# A minibinder on the helical face of a ParB/Sulfiredoxin domain protein

The surface covered by the binder was largely helical, with exposed hydrophobic side chains bordered by charged ones. It belonged to a ParB/Sulfiredoxin domain-containing protein from Enterobacteriaceae, and the binder was a 63-residue minibinder. All structures and changes in binding described here came from computation, and none was measured.

Target sequence: MKDDHGILMPVALNQLRAFDLNPRLTKNPEYDEIKESIRNRGLDYPPQITQRPGESFYIIANGGNTRLAILNELWLETHDKKYWNIVCHFWKWHTDWSIEEGNLHCLLGHLVENDKRGSLTFIERALGVQSAINLYQSIRGSSQRDCSGQVILATVLQ

Starting binder: GLEKAKKAYAKIGVDFDLDPNHPVMREVLRKHPDLDLDDEKDLEIILDAYYDETIRQIIKDLQ

Co-folded model of the target and the binder:
């Protein structure tokens, strides 16, 4: 996001939702290691969250779906309130965004963050990039731009 | 090999065009002169480069 300053705020675990366009098909290979880290030291940094217009819950933006899943597990295992009251970093969903544009910003954040950590398989990344292209084309309409033309769309040969 | 990889990726809607004159391909071939297009790992290098450029262009356009 541009220089939009977010705010730190406590959020109840049941008000957080995973980003539903994340193309993860498999469990994060570092899942157990991240879970032990959270159990022993808590979160290293706040989950990044935003809120689509009209929704009563917050969605994970810019990575963090694995940490959300882990927090849910730890809450269910322990009922310790440190896993229920989560300090999050809230970023504004800009008023000039369509739903598609906001979803694209979130998806790009997830793709870039997951790429830095190497947590997506090659196929998962391919699907995520294709989703980003589809959202981009929806925002721009029928596109003649190089970025939309550089992606090779599948032709089913069988 | 390459045909096996193409078939697997086609099932998920991914296709690729290996034009050696495309700017992305020229840079990949410069960095990896021993690329073997029958090697799935080497093909992933090409596709990663295209994905990086695509993401870069989308982000730039949205700014």
């Amino acid at each position: 996001m541009k220089d939009d300053h977010g705010i730190l705020m406590p959020v109840a675990l049941n008000q957080l939702r995973a980003f539903d366009l994340n193309p993860r098909l498999t469990k994060n290979p570092e899942y157990d290691e991240i879970k032990e880290s959270i159990r022993n030291r808590g979160l290293d940094y706040p989950p990044q969250i935003t809120q689509r217009p009209g929704e009563s819950f917050y969605i994970i933006a810019n990575g963090g779906n694995t940490r959300l899943a882990i927090l849910n597990e730890l809450w269910l295992e322990t009922h310790d309130k440190k896993y229920w009251n989560i300090v999050c970093h809230f970023w504004k969903w800009h008023t000039d965004w369509s739903i598609e544009e906001g979803n694209l910003h979130c998806l790009l954040g997830h793709l870039v963050e997951n790429d830095k950590r190497g947590s997506l398989t090659f196929i998962e990344r391919a699907l995520g990039v294709q989703s980003a292209i589809n959202l981009y084309q929806s925002i721009r309409g029928s596109s003649q731009r190089d970025c939309s033309g550089q992606v090779i769309l599948a032709t089913v040969l069988q | 090999g390459l045909e096996k990889a193409k078939k697997a990726y086609a099932k998920i809607g991914v296709d690729f065009d290996l034009d050696p004159n495309h700017p992305v391909m020229r840079e990949v071939l410069r960095k990896h002169p021993d690329l073997d297009l029958d090697d799935e790992k080497d093909l992933e290098i090409i596709l990663d480069a295209y994905y990086d450029e695509t993401i870069r262009q989308i982000i730039k356009d949205l700014q």

The binder initially made most of its contacts through helix 3, which ran from the target's Phe122 and Arg125 toward Leu108, Tyr136 and Arg140. Each candidate carried mutations in the binder and was compared with the template, the best design up to that point.

## The binder's helices

Following mutation of valine 24 to isoleucine, the binder was predicted to bind as strongly as before. Neither side chain at this helix 2 position kept in contact with the target. The binder moved somewhat, and the starting design remained the template.

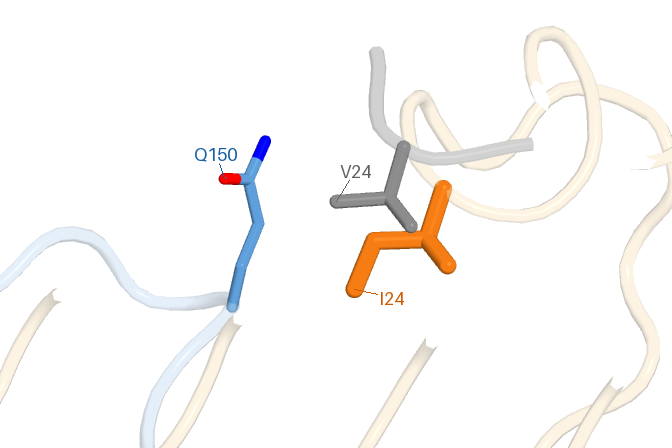
Valine 24 to isoleucine with the target's Gln150, showing the old side chain in gray, the new one in orange and the target in blue. These views use one predicted model apiece and draw its polar contacts as dashes; some don't hold up in repeat predictions, and the text doesn't count them.

With tyrosine 9 to leucine and glutamine 57 to phenylalanine, the modelled grip tightened. In helix 1, Leu9 only grazed the target's Phe122, where the tyrosine had rested. In helix 3, Phe57 exchanged glutamine's contact with Cys147 for the target's Tyr136, Leu153, Val156 and Leu157, a greasy patch suited to a ring. The binder resettled, bringing its Val14 against the target's Ala126, Leu127 and Gln130. Neither mutation could be credited alone, and both entered the template.

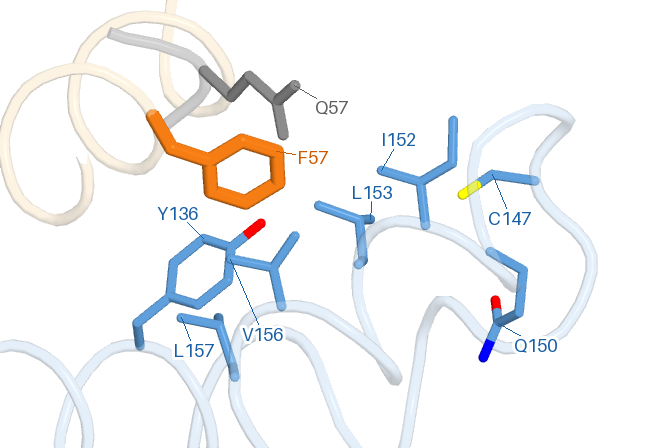
Glutamine 57 to phenylalanine with target residues including Tyr136, Cys147, Leu153, Val156 and Leu157.

Relative to the template, isoleucine 59 to lysine made the predicted interaction stronger. The isoleucine in helix 3 had leaned on the target's Leu108, whereas lysine merely brushed Leu108 and Val112, and the binder's Ile55 lost the target's Val129. These contacts did not explain the gain. Lys59 was kept.

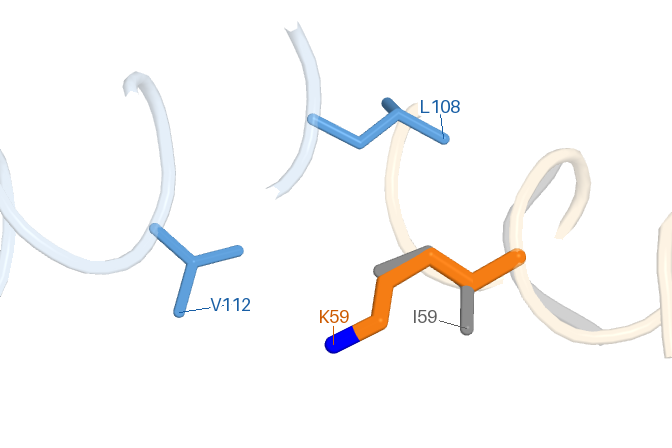
Isoleucine 59 to lysine with the target's Leu108 and Val112.

After leucine 47 to phenylalanine, the binder was expected to bind more weakly. Both side chains reached from helix 3 to the target's Phe122, but the binder shifted. Despite new contacts elsewhere, its loop lost contacts with the target's Ala126, Leu127 and Gln130. The rigid ring may have fitted poorly, and Leu47 stayed.

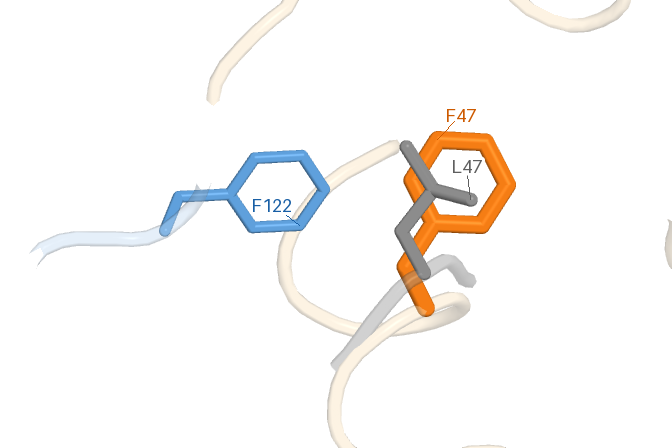
Leucine 47 to phenylalanine with the target's Phe122.

The computed grip loosened with arginine 56 to lysine and aspartate 61 to alanine, both in helix 3. Position 56 had no lasting target contact either way. Asp61 had formed a hydrogen bond to the target's Tyr136, and a salt bridge and backbone hydrogen bond with Arg140; alanine retained only nonpolar contact with Tyr136. Losing those polar bonds was the likelier cause, though it was not isolated. The pair was discarded.

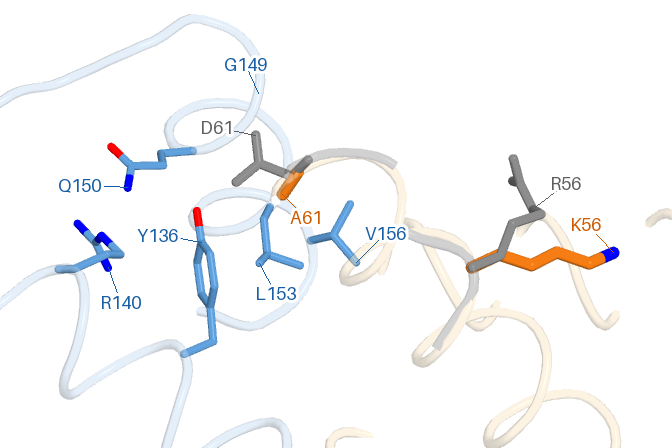
Aspartate 61 to alanine and arginine 56 to lysine with target residues including Tyr136 and Arg140.

## The loop and helix 3 around the target's Ala126 and Leu108

Against the template, valine 14 to threonine with isoleucine 58 to valine made the predicted interaction far weaker. In the loop, the more polar Thr14 kept the target's Leu127 and Gln130 but lost Ala126. In helix 3, the shorter Val58 kept the target's Leu104, Leu108 and Tyr136 but no longer reached Ala132. The binder also moved. Either loss of hydrophobic contact could have mattered, and neither mutation was kept.

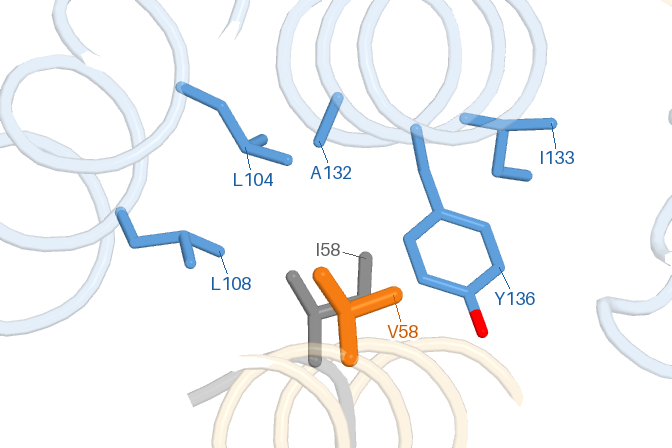
Isoleucine 58 to valine with the target's Leu104, Leu108, Ala132, Ile133 and Tyr136.

Following valine 14 to tryptophan and aspartate 17 to leucine, predicted binding was much weaker. Trp14 met the target's Val129 and hydrogen-bonded to Gln130, but abandoned Ala126 and Leu127. Loop position 17 stayed clear of the target. As the binder shifted, its Asp15 lost a backbone hydrogen bond to the target's Gln130. Tryptophan was plausibly too bulky, though the second mutation left room for doubt. The template stood.

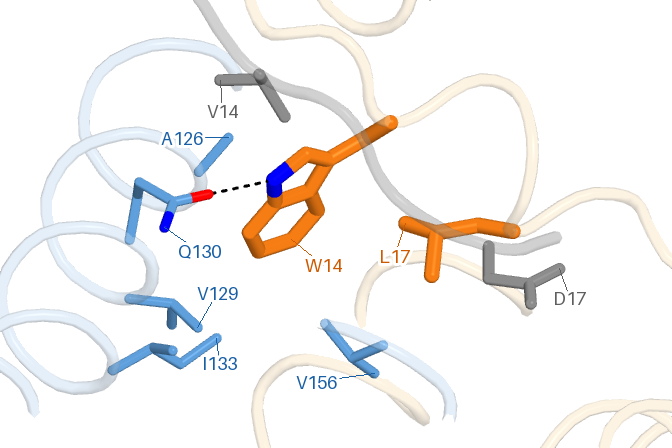
Valine 14 to tryptophan and aspartate 17 to leucine, with the old binder overlaid on the new pose, beside target residues including Ala126, Val129 and Gln130.

The modelled grip of the tyrosine 51 to methionine variant tightened. From helix 3, methionine touched the same target residues as tyrosine, namely Phe122, Arg125, Ala126 and Val129, while the binder's Ile55 regained Val129. A side chain without a polar hydroxyl may have suited this mostly hydrophobic site better. Met51 joined the template.

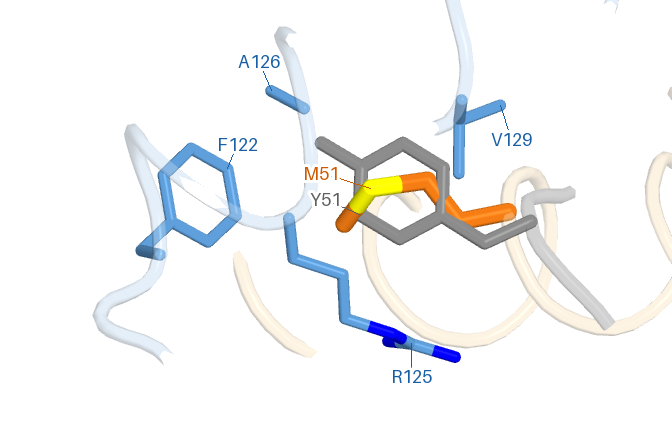
Tyrosine 51 to methionine with the target's Phe122, Arg125, Ala126 and Val129.

Glycine 13 to arginine with lysine 59 to phenylalanine left the predicted interaction neither stronger nor weaker. Loop position 13 skimmed the target's Gln130 before and after. Phe59 lay against the target's Leu108, as lysine did in the current template, so the ring found no new partner. Neither mutation was adopted.

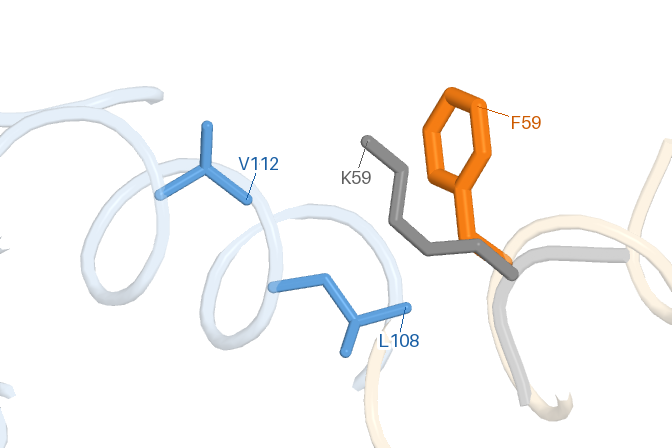
Lysine 59 to phenylalanine with the target's Leu108 and Val112.

## The loop beside the target's Gln130 and Val156

After phenylalanine 16 to tyrosine, the binder was expected to bind about as strongly as before. The ring still covered the target's Ala126, Val129, Gln130 and Ile133, and the hydroxyl added a hydrogen bond to the Ala126 backbone. That bond may only have repaid the cost of removing water from the hydroxyl. Phe16 stayed.

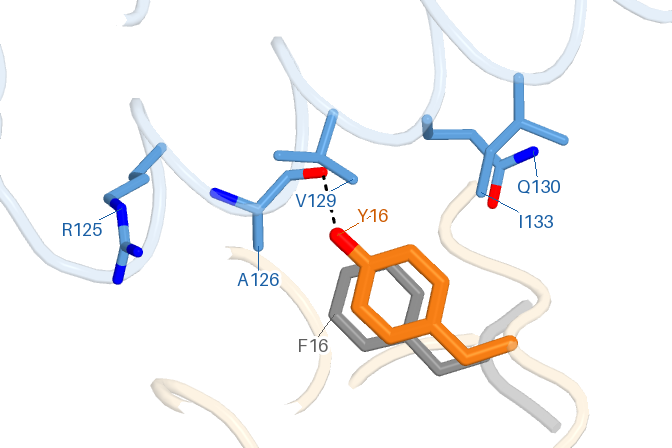
Phenylalanine 16 to tyrosine with the target's Arg125, Ala126, Val129, Gln130 and Ile133.

The computed grip loosened sharply with aspartate 15 to tyrosine. The backbone hydrogen bond to the target's Gln130 disappeared, and tyrosine only grazed Leu153. The binder shifted, its Ile12 leaving the target's Leu127 and its Phe16 leaving Ala126 and Val129. The large ring apparently unseated the loop, and it was rejected.

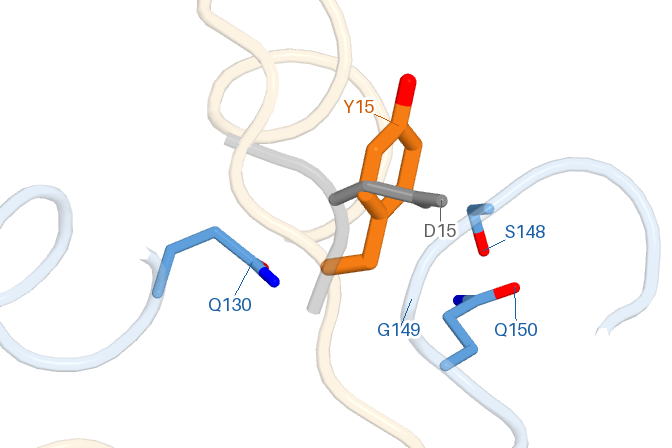
Aspartate 15 to tyrosine with the target's Gln130, Ser148, Gly149 and Gln150.

Relative to the template, aspartate 15 to serine left the predicted interaction about equal. Serine preserved the backbone hydrogen bond to the target's Gln130, suggesting that a small polar residue sufficed and the charge was dispensable. Asp15 was retained.

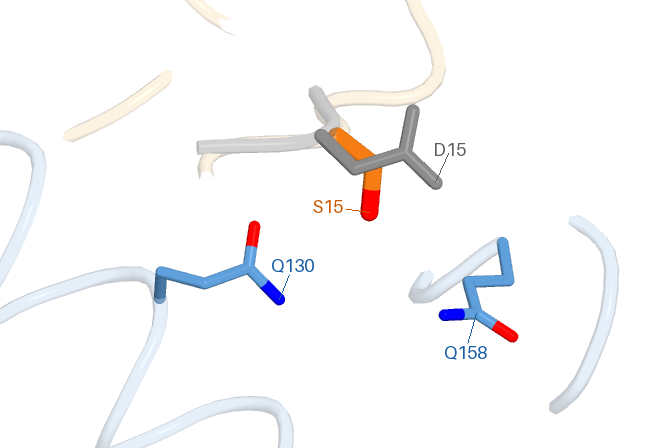
Aspartate 15 to serine with the target's Gln130 and Gln158.

Following histidine 22 to tyrosine, modelled binding was about as strong as before. The loop histidine had touched the target's Val156, while tyrosine found no stable partner, so that contact seemed to contribute little. The template was unchanged.

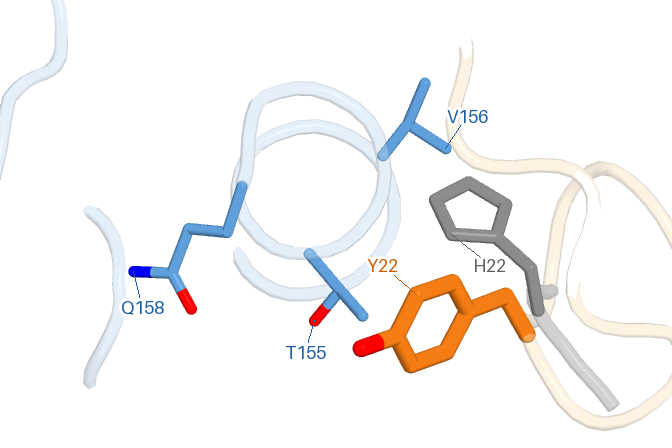
Histidine 22 to tyrosine with the target's Thr155, Val156 and Gln158.

## Around the target's Arg140 and Arg125

With histidine 22 to proline and aspartate 61 to asparagine, the predicted grip loosened. Pro22 lost the target's Val156, and the binder moved. Asn61 still touched the target's Tyr136 and kept the backbone hydrogen bond with Arg140, but lost the salt bridge and the hydrogen bond to Tyr136. This echoed the alanine result and pointed to the carboxylate, although proline might also have strained the loop. Both mutations were dropped.

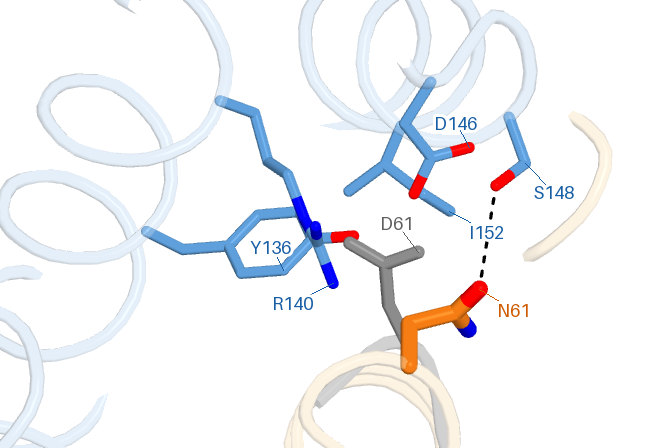
Aspartate 61 to asparagine with target residues including Tyr136 and Arg140.

Compared with the template, leucine 47 to methionine with methionine 51 to phenylalanine made the computed interaction neither stronger nor weaker. Met47 still met the target's Phe122, and Phe51 kept Phe122, Arg125, Ala126 and Val129. Together these nonpolar replacements appeared to fill the site comparably, and they were not carried forward.

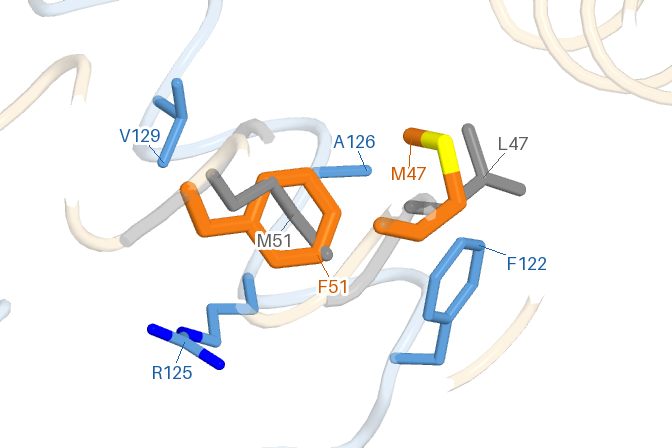
Methionine 51 to phenylalanine and leucine 47 to methionine with the target's Phe122, Arg125, Ala126 and Val129.

After aspartate 52 to leucine, the binder was predicted to bind about as well as before. In helix 3, Asp52 had formed a salt bridge with the target's Arg125 while sitting near the like-charged Asp115. Leucine, which only brushed Asp115, removed both attraction and repulsion, and the two perhaps cancelled. Asp52 stayed.

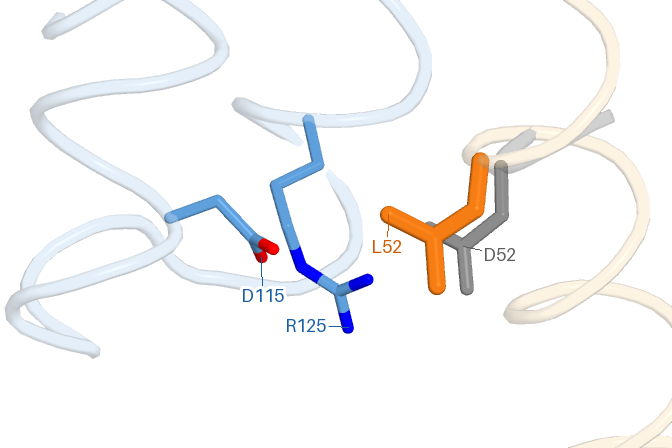
Aspartate 52 to leucine with the target's Asp115 and Arg125.

## The interface as a whole

The best design carried tyrosine 9 to leucine, tyrosine 51 to methionine, glutamine 57 to phenylalanine and isoleucine 59 to lysine. It was predicted to bind far more strongly than the starting design, with a confidently modelled interface, although neither Leu9 nor Phe57 held a steady target contact in that model.

Final binder: GLEKAKKALAKIGVDFDLDPNHPVMREVLRKHPDLDLDDEKDLEIILDAYMDETIRFIKKDLQ

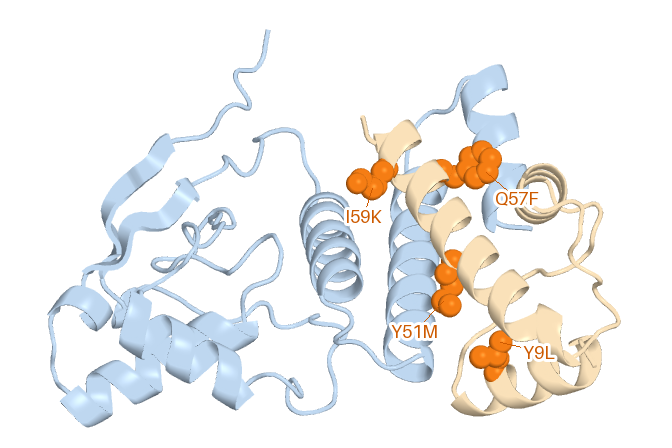
The final complex, with the target in pale blue, the binder in pale orange and side chains that differ from the start as orange spheres.

The predictions favored a hydrophobic helix 3 face: leucine or perhaps methionine at binder position 47 against the target's Phe122, methionine or perhaps phenylalanine at 51 over Ala126 and Val129, and probably a full-length isoleucine at 58 reaching Ala132. Lysine was preferred to isoleucine at 59. The binder's Asp48 paired with the target's Arg125 but was never varied, while paired mutations suggested keeping a carboxylate at 61 for the target's Tyr136 and Arg140.

In the binder's loop, the models favored valine at 14, a small polar residue at 15 preserving the backbone bond to the target's Gln130, and an aromatic ring at 16. They argued against large rings at 15 and 47, and probably at 14, each of which came with the loop losing part of its hold on the target.